The binder covers a largely helical, partly hydrophobic surface near the C-terminus of CGI121, a subunit of the EKC/KEOPS complex from Mucorales.

Target sequence: MNPVTHMETCCLELYPDKKVHIALFKNVENASELRQRLLTQDSTLACSLINAKLVINKIHILLAVNRAVSDEFTGKLKTHNVHSEILYGFGVTNNIGKTFSTFGIADDTTDVLAVKIDESERDAESHLRKCVQGHLVPLDDLSTTTDLKSIENIYQLGNLEQDTNIILSLVAGAMALRGH

Starting binder, a 65-residue minibinder: MSEAARRVRSLLKKIAAKGKGPLDEEEKKRLREELKRIARESENPREEIDELLEEIAEVIRRRRR

A model of the two together, with the target as the first chain:
């Protein structure tokens, strides 16, 4: 009997043969190493690493993923590959470097949201577990990690004191309007 | 419907009438500010914002081709 995985796999509606693997890691011990691999453009990393405190839920992730995959398919990537483009997709400006520093992992990040495009579910999970030295937990645990106050500041929403769905709708608007 | 929602629809009508091309930065800033006003002022902000986001997405699609 195979153990239950907490990594989530889905397909994109407009790109049904594209698999999207989403994994939440807690207690990550090697963020500094991962950050160095990103800075040196280590192509073997082959995944997106997002500061989980700045991710609201699966819908927020898929907004960035859908845009990145669409831009890859149409030849309109602004960054080097689809995984860096996913990270760029969380931003509200066309400043790639600022977006990476804001939403990407820092040396001391302990909660990491990882995204991998393509590959089988088994191979993707094996790859992410090899890269990220932390505890793979259910994606629903984002609700205990997410820093809504920081999200409101980054997306310039003001202090709304609103439920998460209203915040997500405003975030979706900010992301949709970037670059259009 | 809130006054901010009316302003968003009026702005979208003007944007759609301009034809194709990207939205300018002032138009985007205005849309975002009005959506934030809806969040603060509307009696039913989630429904109004989500409906307007669909309308914004449609305007963007028609301008890109």
């Amino acid at each position: 009997m195979n153990p239950v995985t907490h990594m989530e796999t889905c397909c994109l509606e407009l790109y049904p043969d594209k698999k999207v693997h989403i994994a939440l890691f807690k207690n990550v011990e090697n963020a500094s190493e991962l950050r160095q691999r990103l800075l040196t453009q280590d192509s073997t990393l082959a995944c997106s690493l997002i500061n989980a405190k700045l991710v609201i839920n699966k819908i927020h992730i898929l907004l960035a993923v859908n845009r990145a995959v669409s831009d890859e398919f149409t030849g309109k990537l602004k960054t080097h590959n689809v995984h860096s483009e996913i990270l760029y997709g969380f931003g509200v400006t066309n400043n790639i470097g600022k977006t990476f520093s804001t939403f990407g992992i820092a040396d001391d990040t302990t909660d990491v949201l990882a995204v991998k495009i393509d590959e089988s579910e088994r191979d993707a999970e094996s790859h992410l577990r090899k890269c990220v030295q932390g505890h793979l937990v259910p994606l629903d645990d984002l609700s205990t990690t997410t820093d809504l106050k920081s999200i409101e500041n980054i997306y310039q929403l003001g202090n709304l004191e609103q439920d998460t769905n209203i915040i997500l709708s405003l975030v979706a608007g900010a992301m949709a309007l970037r670059g259009h | 419907m809130s006054e901010a929602a009316r302003r968003v629809r009026s702005l979208l009508k003007k944007i759609a009438a301009k034809g194709k091309g990207p939205l300018d930065e002032e138009e985007k800033k205005r849309l975002r500010e009005e959506l934030k006003r809806i969040a603060r002022e509307s009696e039913n902000p989630r429904e109004e914002i989500d409906e307007l986001l669909e309308e914004i997405a449609e305007v963007i699609r028609r301008r890109r081709r």

All structures and outcomes here are computed predictions, untested by experiment. Each candidate is made from, and compared with, the best design so far, called the template. Edits always refer to binder residues.

## Candidate 1

Q: True or false: p.Lys28Ser weakens predicted binding.

A: False, it becomes much stronger. In helix 2, serine keeps lysine's contact and backbone hydrogen bond with target Leu177 but gives up His180. Binder Pro22, Leu23 and Leu53 gain contacts with target Gly179, Leu177 and Ala172, respectively, so the shorter side chain may allow closer seating. The edit joins the template.

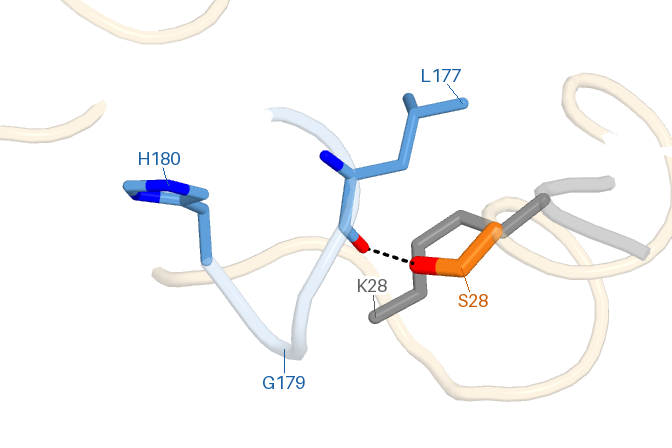
Edit p.Lys28Ser beside target Leu177, Gly179 and His180, with the old side chain gray, the new one orange and target residues blue. Here and below, any dashes link polar atoms that lie close in one sampled model; the text counts only contacts that most of the models share.

## Candidate 2

Q: What's the verdict on p.Arg46Gln?

A: Favourable: predicted binding improves greatly. Arginine in helix 3 only rests against target Asn165. Glutamine keeps that contact, reaches Ile166, and hydrogen-bonds to the Ile166 backbone and Ser169. Its neutral amide, both donor and acceptor, seems well matched to this polar spot. The edit is carried forward.

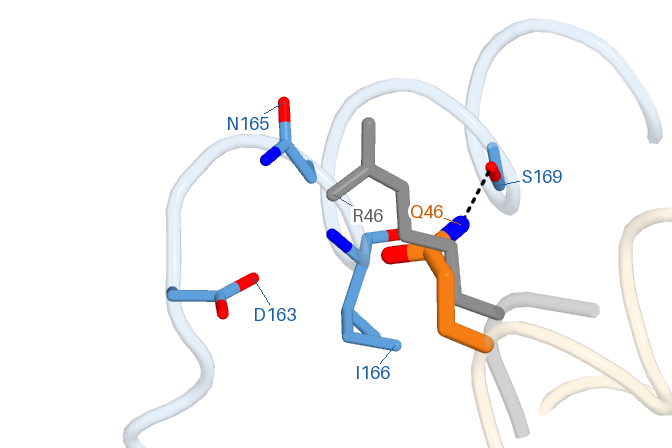
Edit p.Arg46Gln with target Asn165, Ile166 and Ser169.

## Candidate 3

Q: Would you expect p.Ala39Met to loosen the binder's hold?

A: Yes, the predicted hold loosens sharply. Alanine in helix 2 touches target Leu170 and makes a backbone hydrogen bond with Gln162. The variant cannot be placed reliably, perhaps because methionine is too long for this space.

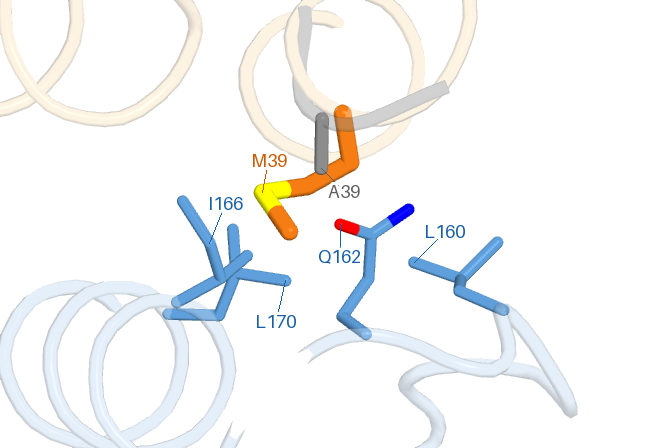
Edit p.Ala39Met, laid onto the template's pose, with target Gln162 and Leu170.

## Candidate 4

Q: How does p.Arg64Leu stack up against the template?

A: Behind it on predicted binding. Near the binder's C-terminus, arginine forms a salt bridge with target Asp71 and a backbone hydrogen bond with Lys76. Leucine only touches His180, and binder Pro22, Leu23 and Ile60 lose contacts. The polar links apparently outweigh any repulsion from target Arg67 and Lys76.

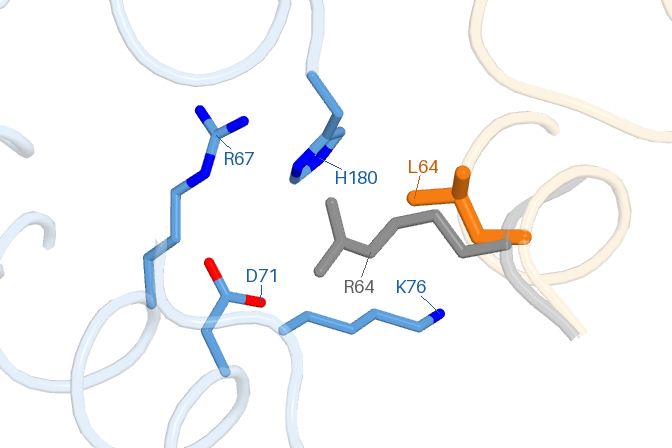
Edit p.Arg64Leu with target Arg67, Asp71, Lys76 and His180.

## Candidate 5

Q: Does the binder bind worse after p.Lys36Trp with p.Arg40Met?

A: Yes, it is predicted to bind far worse. In helix 2, Lys36 hydrogen-bonds to the backbone of target Gln156 and lies against Leu157, while Arg40 grazes Leu160. The variant's placement is uncertain. Losing lysine's bond could matter, but the two edits cannot be separated.

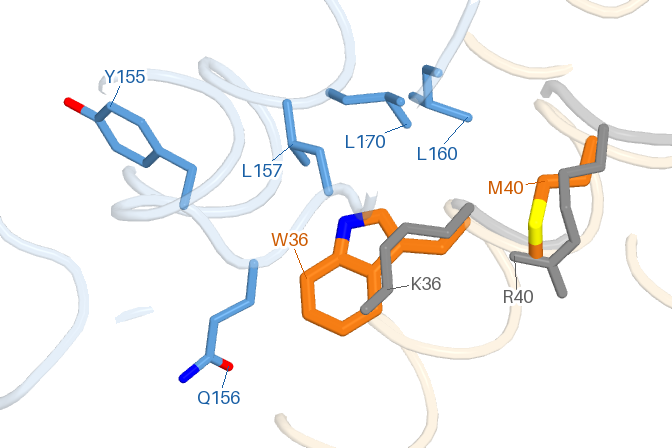
Edits p.Lys36Trp and p.Arg40Met with target Gln156, Leu157 and Leu160.

## Candidate 6

Q: True or false: the p.Arg32Trp variant binds less tightly than the template.

A: True, much less tightly in the prediction. Arginine in helix 2 touches target Val92, Ala174 and Leu177 and hydrogen-bonds to the Tyr155 backbone. Tryptophan adds Leu157, Leu170 and Gly173 but loses Val92 and that bond, while binder Pro22, Leu23 and Ile56 lose contacts. Extra hydrophobic surface seems a poor substitute for arginine's reach and donor groups.

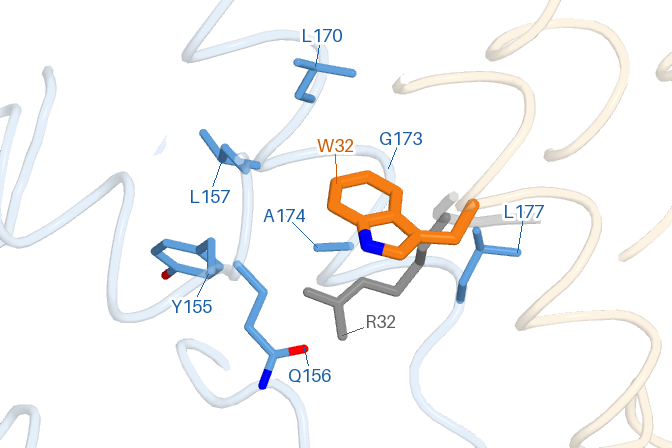
Edit p.Arg32Trp with target Tyr155, Leu157, Leu170, Ala174 and Leu177.

## Candidate 7

Q: True or false: p.Ala39Val makes a weaker binder.

A: False; predicted binding barely shifts. Valine touches target Gln162, replacing alanine's hydrogen bond there and its Leu170 contact. Together with the methionine result, this suggests room for a compact side chain but not a long one. The template keeps alanine.

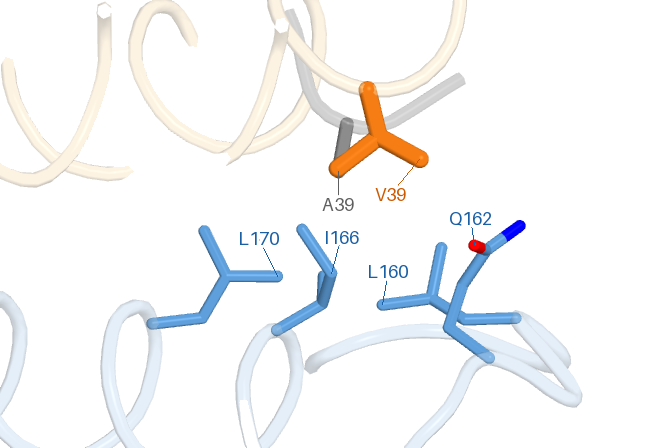
Edit p.Ala39Val with target Gln162 and Leu170.

## Candidate 8

Q: What's the verdict on p.Leu31Trp?

A: Unfavourable, with much weaker predicted binding. Both residues touch target Leu177 from helix 2, but with tryptophan the binder shifts. Its Leu12 meets target Leu63, while its Leu23, Gln46 and Ile49 lose contacts. The large ring probably disturbs a close fit.

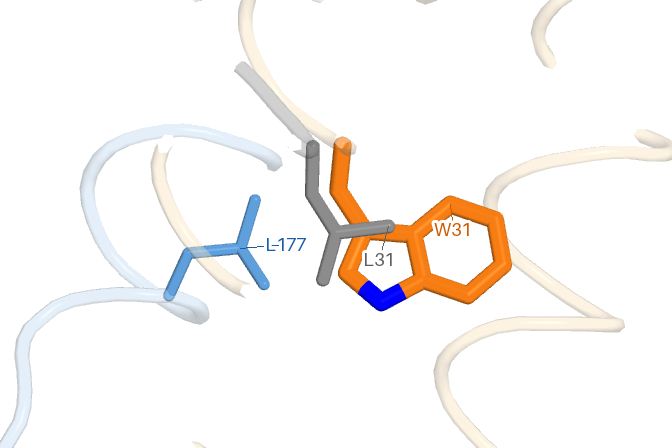
Edit p.Leu31Trp with target Leu177.

## Candidate 9

Q: Would you expect p.Ile56Gln to loosen the binder's hold?

A: Yes, the modelled hold is far looser. Isoleucine in helix 3 nestles against target Leu177, whereas the variant has no dependable docking position. A polar amide likely suits this hydrophobic spot poorly.

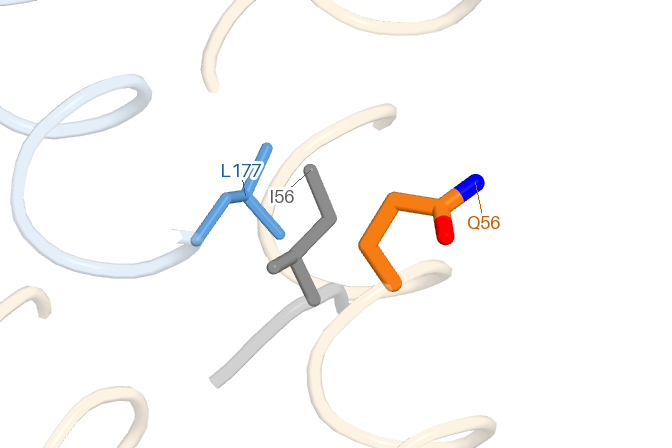
Edit p.Ile56Gln with target Leu177.

## Candidate 10

Q: How does p.Pro22Leu compare with the template?

A: Far behind it on predicted binding. Leucine keeps proline's contact with target Gly179 and adds His180, so the contacts do not explain the drop. Proline's rigid ring may help shape the binder loop it sits in.

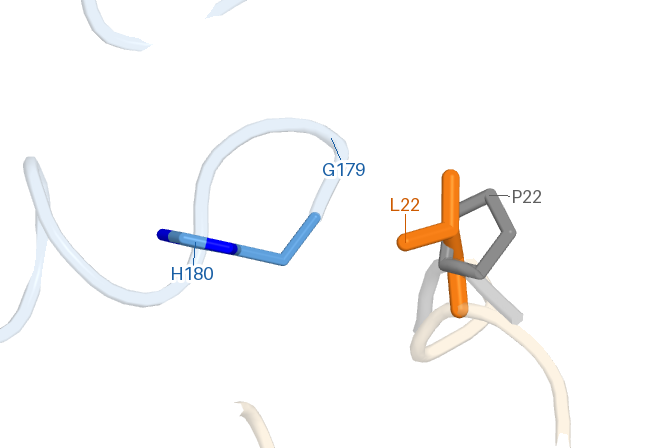
Edit p.Pro22Leu with target Gly179 and His180.

## Candidate 11

Q: Is binding worse after p.Arg32Glu with p.Leu53Glu?

A: Yes, far worse by prediction. Glu32 gains a salt bridge with target Arg178 but loses Val92 and the Tyr155 bond. In helix 3, Glu53 trades leucine's contacts with target Ser169 and Ala172 for a hydrogen bond to the Gly173 backbone. Binder Pro22, Leu23 and Ala39 also lose contacts. Burying charge may be costly here, though neither edit can be singled out.

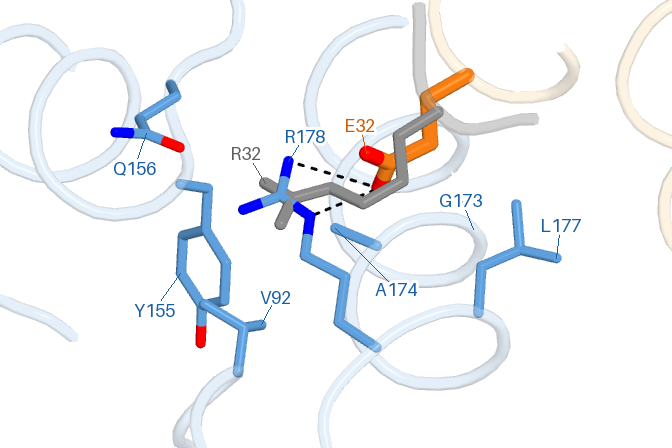
Edit p.Arg32Glu with target Val92, Tyr155, Leu177 and Arg178.

## Candidate 12

Q: True or false: the p.Pro45Met variant binds less tightly than the template.

A: True, its computed binding is much weaker. Methionine keeps proline's contact with target Ile166 and adds Gln162, which leaves the loss unexplained. Proline often suits the beginning of a helix and may steady helix 3.

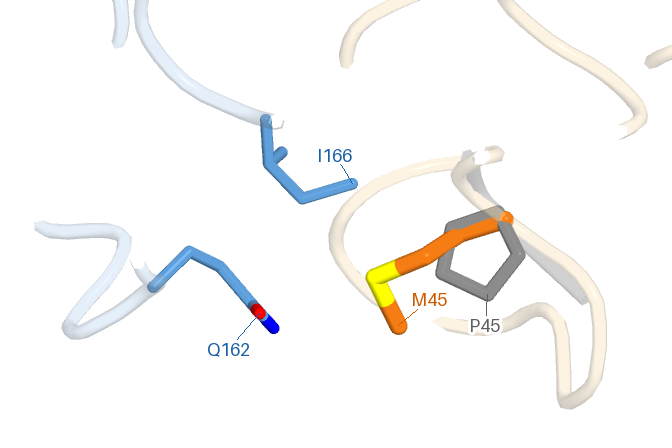
Edit p.Pro45Met with target Gln162 and Ile166.

## Candidate 13

Q: True or false: p.Arg40Trp with p.Ile60Tyr weakens binding.

A: True, it is predicted to weaken greatly. Trp40 meets target Leu160 more fully than arginine does, but Tyr60 in helix 3 only brushes Ala176, where isoleucine sits snugly. Contact with target Leu170 passes from binder Ala39 to Ile49. Either ring, or both, could be responsible.

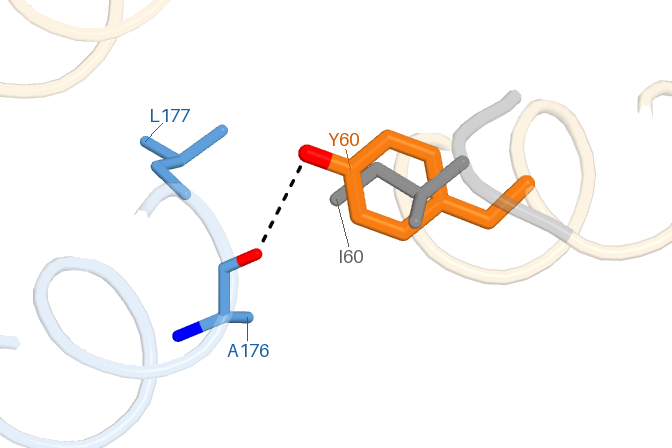
Edit p.Ile60Tyr with target Ala176 and Leu177.

## Candidate 14

Q: What's the verdict on p.Leu23His?

A: Unfavourable: predicted binding falls steeply. This loop leucine touches target Leu177, whereas histidine just skims His180. The binder moves, bringing its Ala4 and Val8 onto the target, while Pro22 and Ser28 lose contacts and Arg32 loses its hydrogen bond. A polar ring seems unable to replace an aliphatic side chain here.

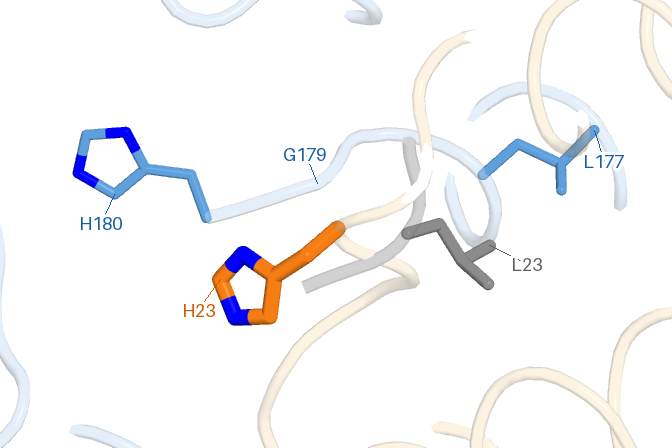
Edit p.Leu23His with target Leu177, Gly179 and His180.

## Candidate 15

Q: Would you expect p.Arg40Ser to loosen the binder's hold?

A: No, the predicted hold is about the same. Arginine only grazes target Leu160, and serine has no lasting contact, although binder Ala39 loses target Leu170. Arginine appears to contribute little, but the template stays as it is.

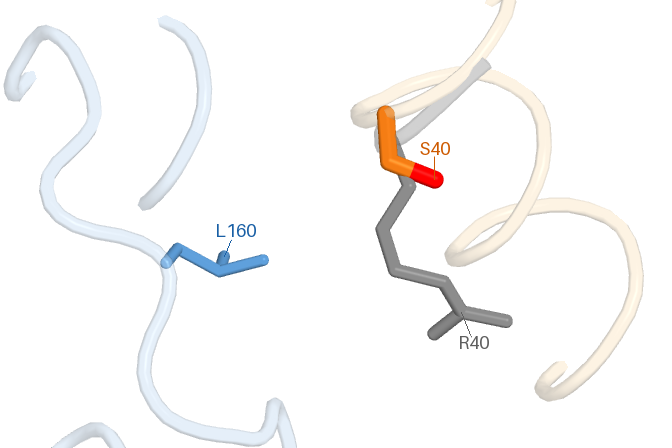
Edit p.Arg40Ser with target Leu160.

## Candidate 16

Q: How does p.Leu23Ile with p.Ile49Leu stack up against the template?

A: Ahead of it on predicted binding. In helix 3, Leu49 keeps isoleucine's contact with target Ser169 and adds Ile166 and Leu170. Ile23 only lightly meets target Leu177 and Gly179, and binder Asp50 loses its hydrogen bond to target Ser169. A better hydrophobic fit is plausible, but neither edit is tested alone. Both join the template.

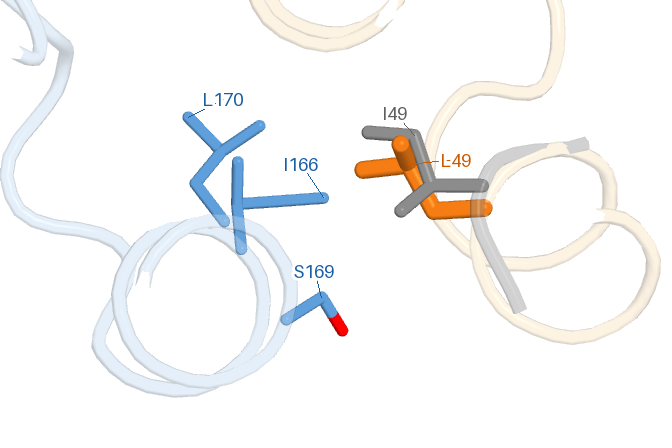
Edit p.Ile49Leu with target Ile166, Ser169 and Leu170.

## Candidate 17

Q: Does the binder bind worse after p.Arg40Asn?

A: No, it is predicted to bind about the same. Asparagine brushes target Leu160, as arginine does, and also Gln162, while binder Arg32 loses target Val92. As with serine, the position looks peripheral. The template keeps arginine.

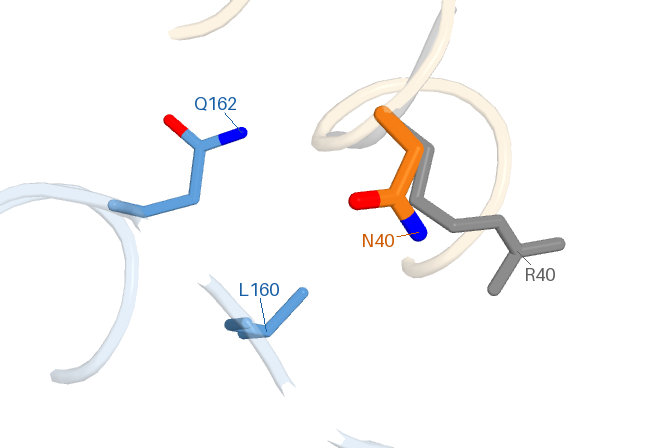
Edit p.Arg40Asn with target Leu160 and Gln162.

## What the target wants

The best design is candidate 16, carrying p.Leu23Ile, p.Lys28Ser, p.Arg46Gln and p.Ile49Leu. It has a confidently modelled interface and far better predicted binding than the starting binder.

Final sequence: MSEAARRVRSLLKKIAAKGKGPIDEEESKRLREELKRIARESENPQEELDELLEEIAEVIRRRRR

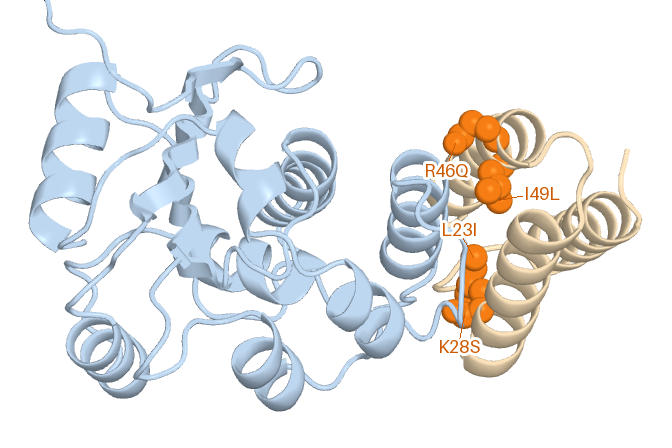
The final complex, with the target pale blue, the binder pale orange and side chains that differ from the start as orange spheres.

The predictions favor moderately sized aliphatic side chains along the target helix from Ile166 to Leu177. Binder Leu31 and Ile56 meet target Leu177, Leu49 covers Ile166 and Leu170, Leu53 meets Ala172, and Ile60 meets Ala176.

Around this core, they favor well-placed polar groups. Binder Ser28, Arg32 and Lys36 bond to the target backbone at Leu177, Tyr155 and Gln156, respectively. Binder Gln46 bonds to target Ile166 and Ser169, and Arg64 pairs with target Asp71. The binder does best with proline at 22 and 45, an aliphatic residue at 23 and a compact one at 39, while 40 tolerates small polar residues.

The predictions argue against tryptophan at 31 or 32, a long side chain at 39, polar replacements at 23 or 56, and giving up the salt bridge at 64. An added contact alone does not ensure better predicted binding.